# Changing an antibody Fv against Hfq

The target is the RNA-binding protein Hfq from Bacillota: MKQSVNIQDQFLNQLRKDGTGVTVFLLNGFQLRGQIKGFDNFTVLFESEGKQQLVYKHAISTFSPQRNVQIDLEGQQ

The starting Fv (chains numbered sequentially, H: for heavy, L: for light, target residues unprefixed): VH: QVQLQQPGAELVKPGASVKLSCKASGYTFTSGWIHWVKQRPGRGLEWIGRIYPEDGEVKYNEKFKSKATLTVDKPSSTAYMQLSSLTSEDSAVYYCARGDEWDASTLQYWGQGTTVTVSS VL: QAVVTQESALTTSPGETVTLTCRSSTGAVTTNHAVNWVQEKPDHLFTGLIGGTSERLPGVPARFSGSLIGNKAALTITGAQTEDEAIYFCALYYNGIFVFGGGTKLTVL

The predicted pose of the binder on its target:
Amino acid sequence: MKQSVNIQDQFLNQLRKDGTGVTVFLLNGFQLRGQIKGFDNFTVLFESEGKQQLVYKHAISTFSPQRNVQIDLEGQQ
Amino acid sequence: QVQLQQPGAELVKPGASVKLSCKASGYTFTSGWIHWVKQRPGRGLEWIGRIYPEDGEVKYNEKFKSKATLTVDKPSSTAYMQLSSLTSEDSAVYYCARGDEWDASTLQYWGQGTTVTVSS
Amino acid sequence: QAVVTQESALTTSPGETVTLTCRSSTGAVTTNHAVNWVQEKPDHLFTGLIGGTSERLPGVPARFSGSLIGNKAALTITGAQTEDEAIYFCALYYNGIFVFGGGTKLTVL
Repeated sequence: MKQSVNIQDQFLNQLRKDGTGVTVFLLNGFQLRGQIKGFDNFTVLFESEGKQQLVYKHAISTFSPQRNVQIDLEGQQ
Repeated sequence: QVQLQQPGAELVKPGASVKLSCKASGYTFTSGWIHWVKQRPGRGLEWIGRIYPEDGEVKYNEKFKSKATLTVDKPSSTAYMQLSSLTSEDSAVYYCARGDEWDASTLQYWGQGTTVTVSS
Repeated sequence: QAVVTQESALTTSPGETVTLTCRSSTGAVTTNHAVNWVQEKPDHLFTGLIGGTSERLPGVPARFSGSLIGNKAALTITGAQTEDEAIYFCALYYNGIFVFGGGTKLTVL
């Protein structure tokens, strides 16, 4: 019996650990370019140009990383 | 213009520690990853790790996790690497390199390296 | 652990096109490896040429290009110049770490 894979958590954590650059597309049409420094269930701590922003997840449309993220989907078998 | 300044040489004894410096200028120090790389003659390059100066976040090559400690001093725009318990295998040239401002995957600007010689 | 392999040495002449390659023991090299090409000239002078597999870094001459050819990464110098005589390293960035190749000594005669 395996635990469910949380794709969002794995995706965000891998980007944080790897230091992968990310473009975040906000629902209001703005884009942020930088790094994910942390996250919880509701927010993403994002850093751009040496400045931090706490971004609420419900305001985010898409994360567009510079490279594909390796996700362990083994728990879905 | 981006510059990474390193001292040219360090002569150290086996079993001791050494702290190598990398002074950055020409860009916002807190917004770019600093990488450390080891070069031994005939052995190519080995990546040691990286540090993000704004918050001190580090990632190490597992091979070097017990050998190297990466730190920064933000006021002086200087990154440091301490190498502990030195042996002859640690004799090498050590470089710092700057990655992309918002992505850790680029090695664009390099210091000229510090030659560490471990001898008794 | 991945082993990254490059030609140990290549010789070319001014004006010729030369291609250096970079292979991984773990499989095909892809854009997810964010391949870097780095040039070492005498007195430990390192300069980044290519990042992200194919993106020429600022200030790098247009004769340098990066690509994927088959299962390998490639650095192509179109119209080599005598000043291009150097050692060229590839580096693969995957899962947050770099792995370097052994370097290719390019001689331009």

All structures and binding effects here come from computation, not measurement.

1. H:Tyr52, in CDR-H2, rests against Lys37 and Glu47 and hydrogen-bonds to the latter. Is binding lost with H:Tyr52Arg? Yes, predicted binding declines sharply, and the starting design remains the baseline, the best design so far. The variant has no reliable pose. Arginine might have paired with Glu47, but it removes the ring and may repel Lys37.

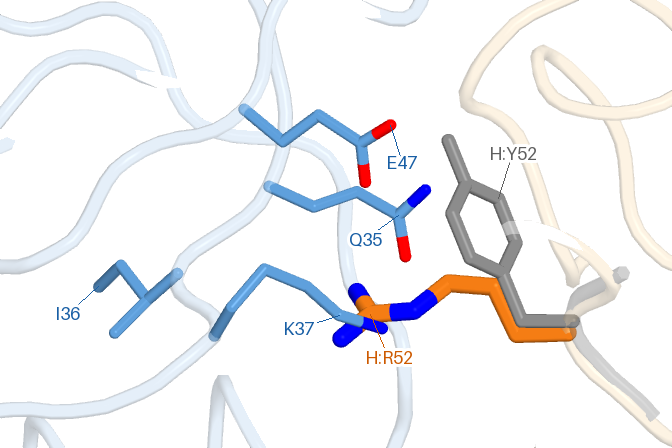
H:Tyr52Arg laid onto the earlier pose near Lys37 and Glu47, with the old side chain gray, the new one orange and target residues blue. Each close-up shows one of several predicted models, with close polar atoms joined by dashes; the text follows the consensus of the predictions, so the two can differ.

2. L:Ala34, in CDR-L1, lies against Arg67. Would the L:Ala34Tyr variant bind less well than the baseline? No, it is predicted to bind about as well, and alanine stays. Tyrosine keeps the Arg67 contact and hydrogen-bonds to the Asn68 backbone, while L:Glu55 gains a salt bridge to Arg67. However, H:Glu57 loses Arg16, and H:Trp102 loses Gly21 and Gln66, so gains and losses may cancel.

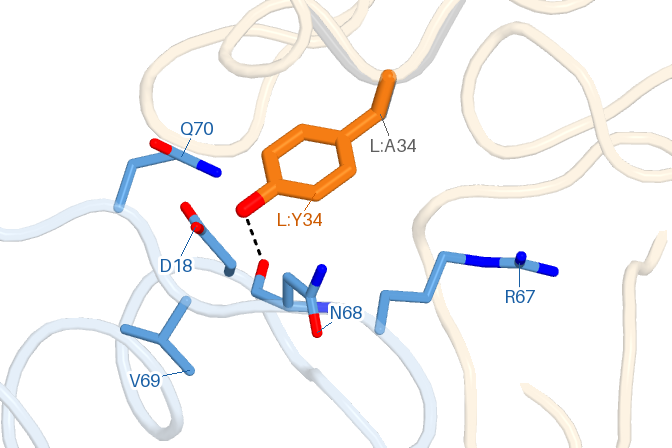
L:Ala34Tyr near Arg67, Asn68 and Gln70, with the old binder laid onto the new pose.

3. H:Trp102, in CDR-H3, covers Gly21, Val22, Arg33, Gly34 and Gln66. Is H:Trp102Phe an upgrade for binding? Yes, it is a predicted upgrade and becomes the baseline. Phenylalanine lies across Arg33, Gly34, Gln35, Ser48 and Glu49, and its backbone hydrogen-bonds to Gln35. The smaller ring probably fits these strands more easily, outweighing the loss of contacts from H:Glu57 to Arg16 and from L:Asn32 to Asn68.

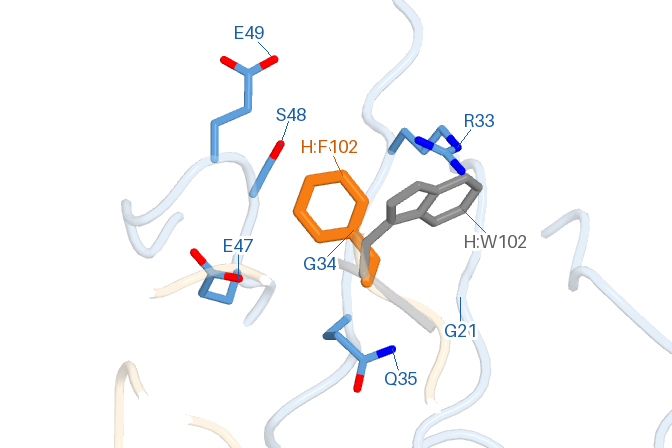
H:Trp102Phe with Arg33, Gly34, Gln35, Ser48 and Glu49.

4. H:Thr30, in CDR-H1, grazes Glu47 and Gly50, while H:Phe102 covers the strands around Gly34. What happens to affinity when H:Thr30Asn and H:Phe102His are introduced together? Computed affinity holds steady, and neither change is kept. Asparagine makes no lasting contact, and histidine retains only Gln35. The pose shifts, taking H:Trp33 from Gly19 and Gln35 to Lys17 and Asp18. These new contacts may compensate, though the two changes cannot be judged separately.

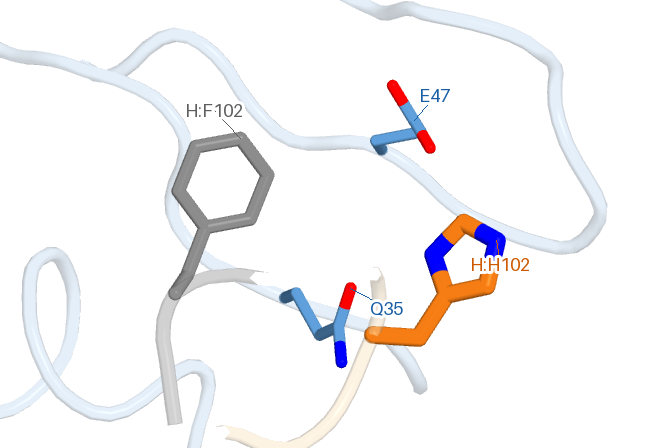
H:Phe102His near Gln35 and Glu47, with the old binder laid onto the new pose.

5. L:Tyr93, in CDR-L3, hydrogen-bonds to the Asp18 backbone. Does L:Tyr93His leave affinity intact? No, predicted affinity drops, so tyrosine stays. Histidine touches Asp18 without making that bond, and H:Asp103 also loses its bond to the Gly21 backbone. The shorter side chain probably cannot reach as far as the tyrosine hydroxyl.

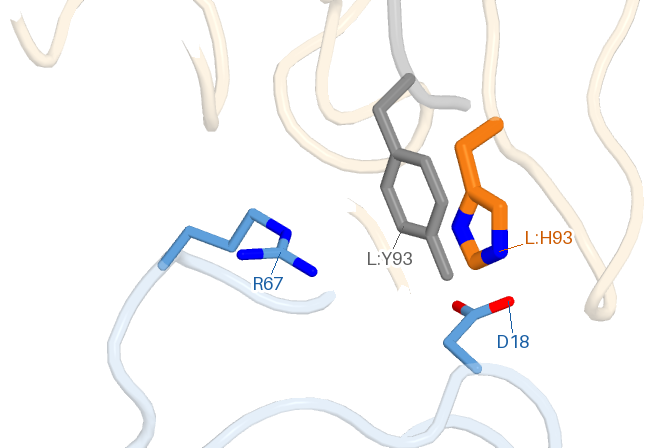
L:Tyr93His with Asp18 and Arg67.

6. H:Phe102 spans Arg33 to Gln35, along with Ser48 and Glu49. True or false: with H:Phe102Lys, the Fv no longer binds as well as the baseline? False; it is modelled to bind about as well, and phenylalanine is retained. Lysine only brushes Gly19 and Gln35, in a different pose. Such sparse contacts do not explain the result, but it suggests that a ring is not indispensable here.

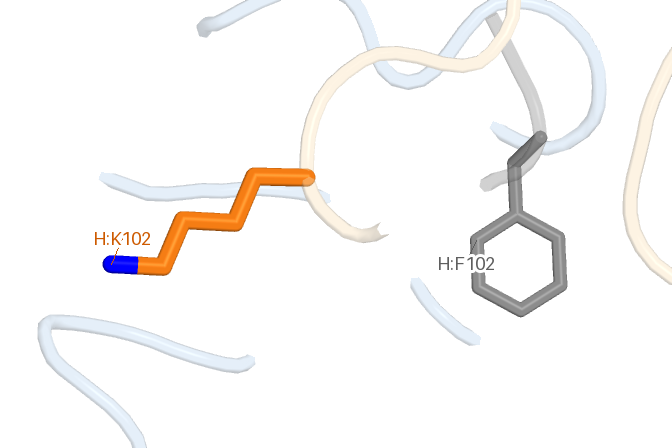
H:Phe102Lys, with the old binder laid onto the new pose and no target residue close enough to draw.

7. H:Arg50, in CDR-H2, hydrogen-bonds to the backbone of Lys17. Is binding lost with H:Arg50Leu? Yes, predicted binding falls steeply, and the change is dropped. No dependable pose emerges. Lys17 sits near the end of a helix, where exposed carbonyls suit a positively charged donor, so leucine probably suffers from offering neither charge nor a side-chain hydrogen bond.

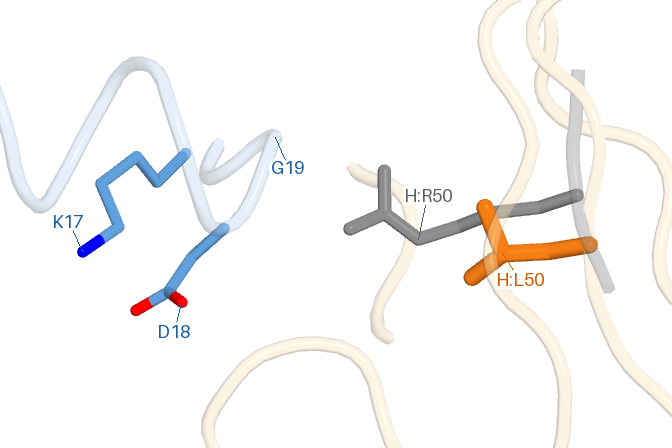
H:Arg50Leu with Lys17, Asp18 and Gly19.

8. H:Ser105, in CDR-H3, hydrogen-bonds to Arg67. Would the H:Ser105Trp variant bind less well than the baseline? Yes, it is expected to bind less well, so serine stays. The Fv takes a different pose, in which tryptophan only skims Arg67. The indole lacks serine's hydroxyl and may be too large for the original arrangement.

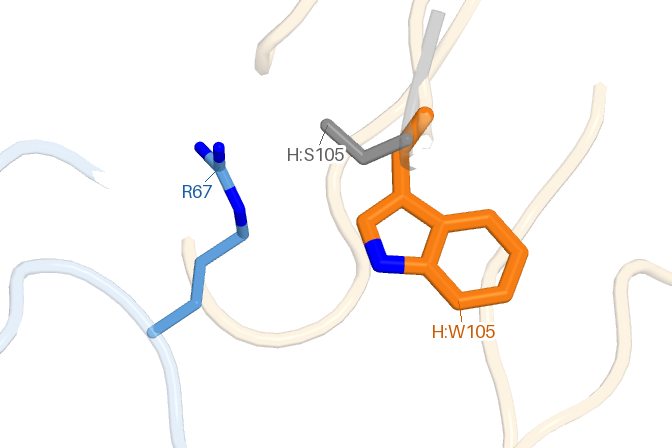
H:Ser105Trp near Arg67, with the old binder laid onto the new pose.

9. H:Thr28, in CDR-H1, makes glancing contact with Glu49 and Gly50. Is H:Thr28Ile an upgrade over the baseline? No, it is a sideways move in predicted binding and is not kept. Isoleucine just grazes Glu49. This rim position probably buries too little surface for extra hydrophobicity to matter.

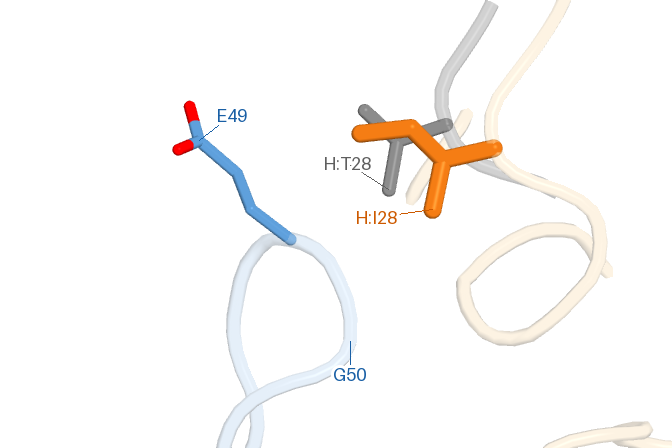
H:Thr28Ile with Glu49 and Gly50.

10. H:Glu54, in CDR-H2, sits against Glu47 and Gln52. What happens to affinity when H:Glu54Ser is introduced? Predicted affinity rises, making this the baseline. Serine hydrogen-bonds to Glu47, and H:Glu57 regains its salt bridge to Arg16. Replacing repulsion between two acids with a hydrogen bond is the likely benefit. It apparently outweighs several costs: H:Tyr52 loses its bond to Glu47, and the acidic H:Asp55 and H:Glu101 now lie near Glu47 and Glu49, respectively.

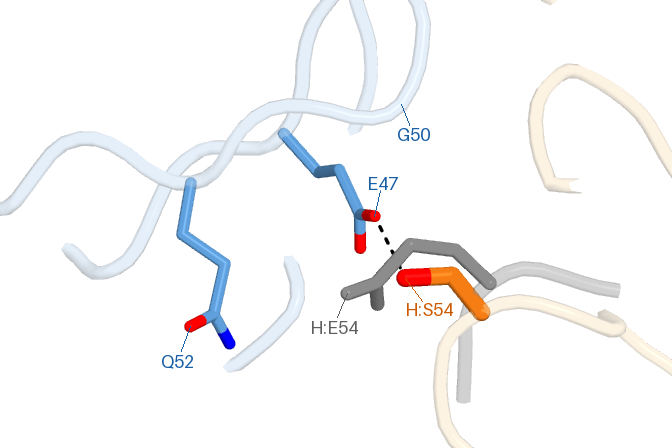
H:Glu54Ser with Glu47, Gly50 and Gln52.

11. L:Val29, in CDR-L1, has no persistent contact with Hfq. Does L:Val29Ile leave affinity intact? Yes, computed affinity is essentially unchanged, and valine stays. Isoleucine does not engage the target either, so the loop probably absorbs this conservative change without disturbing the interface.

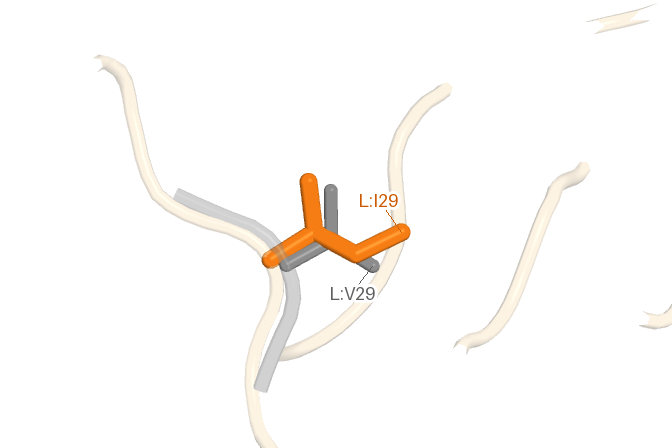
L:Val29Ile, with no target residue close enough to draw.

12. H:Glu57, in CDR-H2, forms salt bridges with Arg16 and Lys37. True or false: with H:Glu57Asp, the Fv no longer binds as well as the baseline? False; predicted binding is about the same, and glutamate is retained. The shorter acid bridges only to Lys37, but H:Trp33 regains contact with Gly19 and H:Tyr52 with Gln35, which may offset losing Arg16.

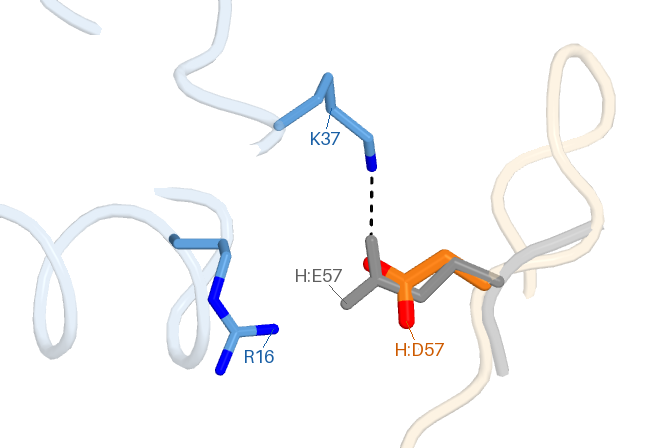
H:Glu57Asp with Arg16 and Lys37.

13. H:Thr106, in CDR-H3, makes no stable contact, and L:Asn95, in CDR-L3, brushes Gln14 and Asp18. Is binding lost with H:Thr106Tyr plus L:Asn95Lys? No, predicted binding improves, and both changes join the baseline. Tyrosine lightly touches Gln66, lysine grazes Asp18, and H:Tyr52 recovers its hydrogen bond to Glu47. A positive charge near Asp18 may help, but the light contacts explain little, and this round isolates neither change.

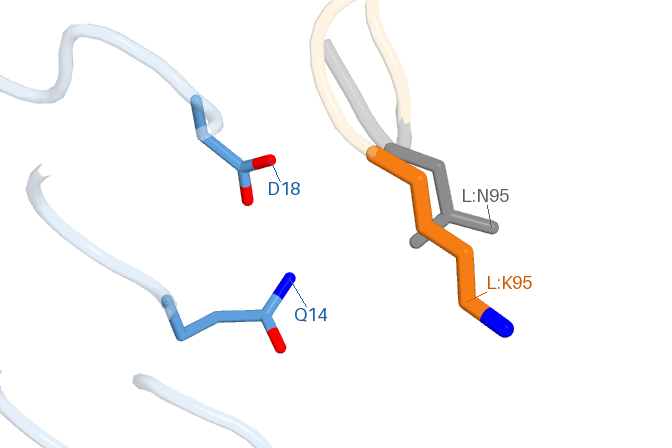
L:Asn95Lys with Gln14 and Asp18.

14. H:Glu57 pairs with Arg16 and Lys37, while H:Phe102 now rests on Arg33, Gly34 and Glu49 and shares a backbone hydrogen bond with Gly21. Would a variant with H:Glu57Gln and H:Phe102Gln bind less well than the baseline? Yes, it is predicted to bind less well, and both changes are dropped. H:Gln57 hydrogen-bonds to Lys37 and the Arg16 backbone in place of the salt bridges, and H:Gln102 keeps the old contacts except Glu49. Since H:102 tolerates lysine in round 6, the lost charge at H:57 is a plausible cause, but either change could be responsible.

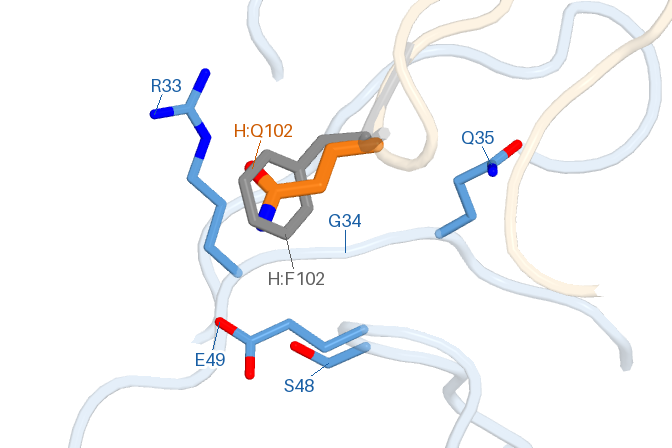
H:Phe102Gln with Arg33, Gly34, Gln35 and Glu49.

15. L:Thr31, in CDR-L1, only just reaches Arg67. Is L:Thr31Asp an upgrade for binding? No, the prediction is a sideways move, and threonine stays. Aspartate touches Arg67 just as faintly and forms no salt bridge, probably because the charges are too distant or too exposed to water.

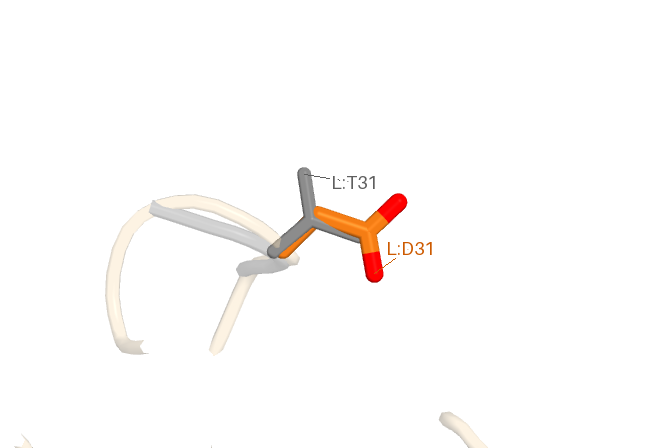
L:Thr31Asp, with no target residue close enough to draw.

16. L:Thr31 still has only its faint contact with Arg67. What happens to affinity when L:Thr31Phe is introduced? Predicted affinity falls sharply, and the baseline stands. The variant cannot be placed reliably, and the old contact does not explain so large a loss. Since aspartate is tolerated, a bulky hydrophobic ring may disturb the loop or its approach to Hfq.

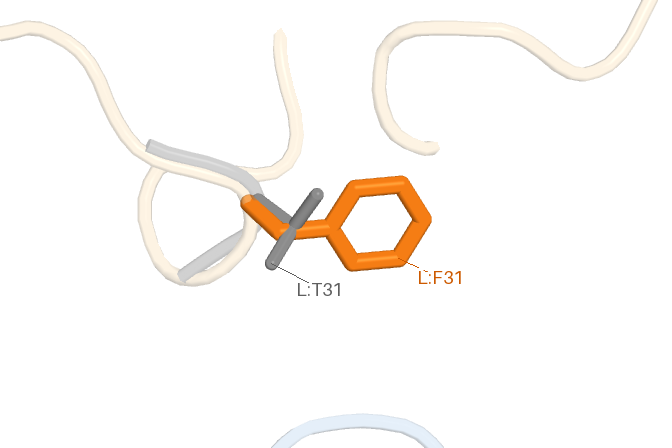
L:Thr31Phe laid onto the earlier pose, with no target residue close enough to draw.

The best design comes from round 13 and carries H:Glu54Ser, H:Trp102Phe, H:Thr106Tyr and L:Asn95Lys. It is predicted to bind far better than the start, with moderate confidence in the modelled interface.

Its sequence is: VH: QVQLQQPGAELVKPGASVKLSCKASGYTFTSGWIHWVKQRPGRGLEWIGRIYPSDGEVKYNEKFKSKATLTVDKPSSTAYMQLSSLTSEDSAVYYCARGDEFDASYLQYWGQGTTVTVSS VL: QAVVTQESALTTSPGETVTLTCRSSTGAVTTNHAVNWVQEKPDHLFTGLIGGTSERLPGVPARFSGSLIGNKAALTITGAQTEDEAIYFCALYYKGIFVFGGGTKLTVL

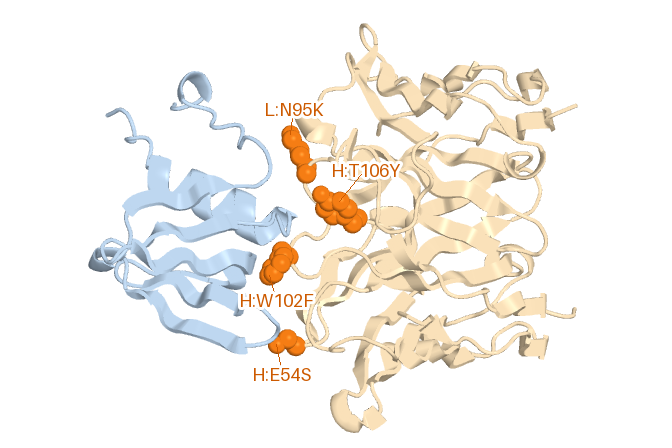
The whole final complex, with Hfq pale blue, the Fv pale orange and the side chains that differ from the start as orange spheres.

The predictions favor a binder that hydrogen-bonds to Hfq's backbone from Lys17 to Gly21. Long donors suit this stretch, with arginine at H:50 and tyrosine at L:93 both outperforming their replacements. H:Asp103, H:Ala104 and L:Gly96 also bond to it, and H:Trp33 holds nearby Gln35, although these positions are untested.

Around Lys37 and Glu47, the predictions favor tyrosine at H:52, a small neutral hydroxyl at H:54 and probably an acid at H:57. Over Arg33 and Gly34, phenylalanine at H:102 is preferred to tryptophan, though other side chains can match it in altered poses. Beside Arg67, a small polar residue suits H:105, and at the rim, H:Tyr106 and L:Lys95 are favored as a pair.

The predictions argue against arginine at H:52, glutamate at H:54 beside Glu47, a hydrophobic replacement for H:Arg50, and bulky aromatics at H:105 or L:31.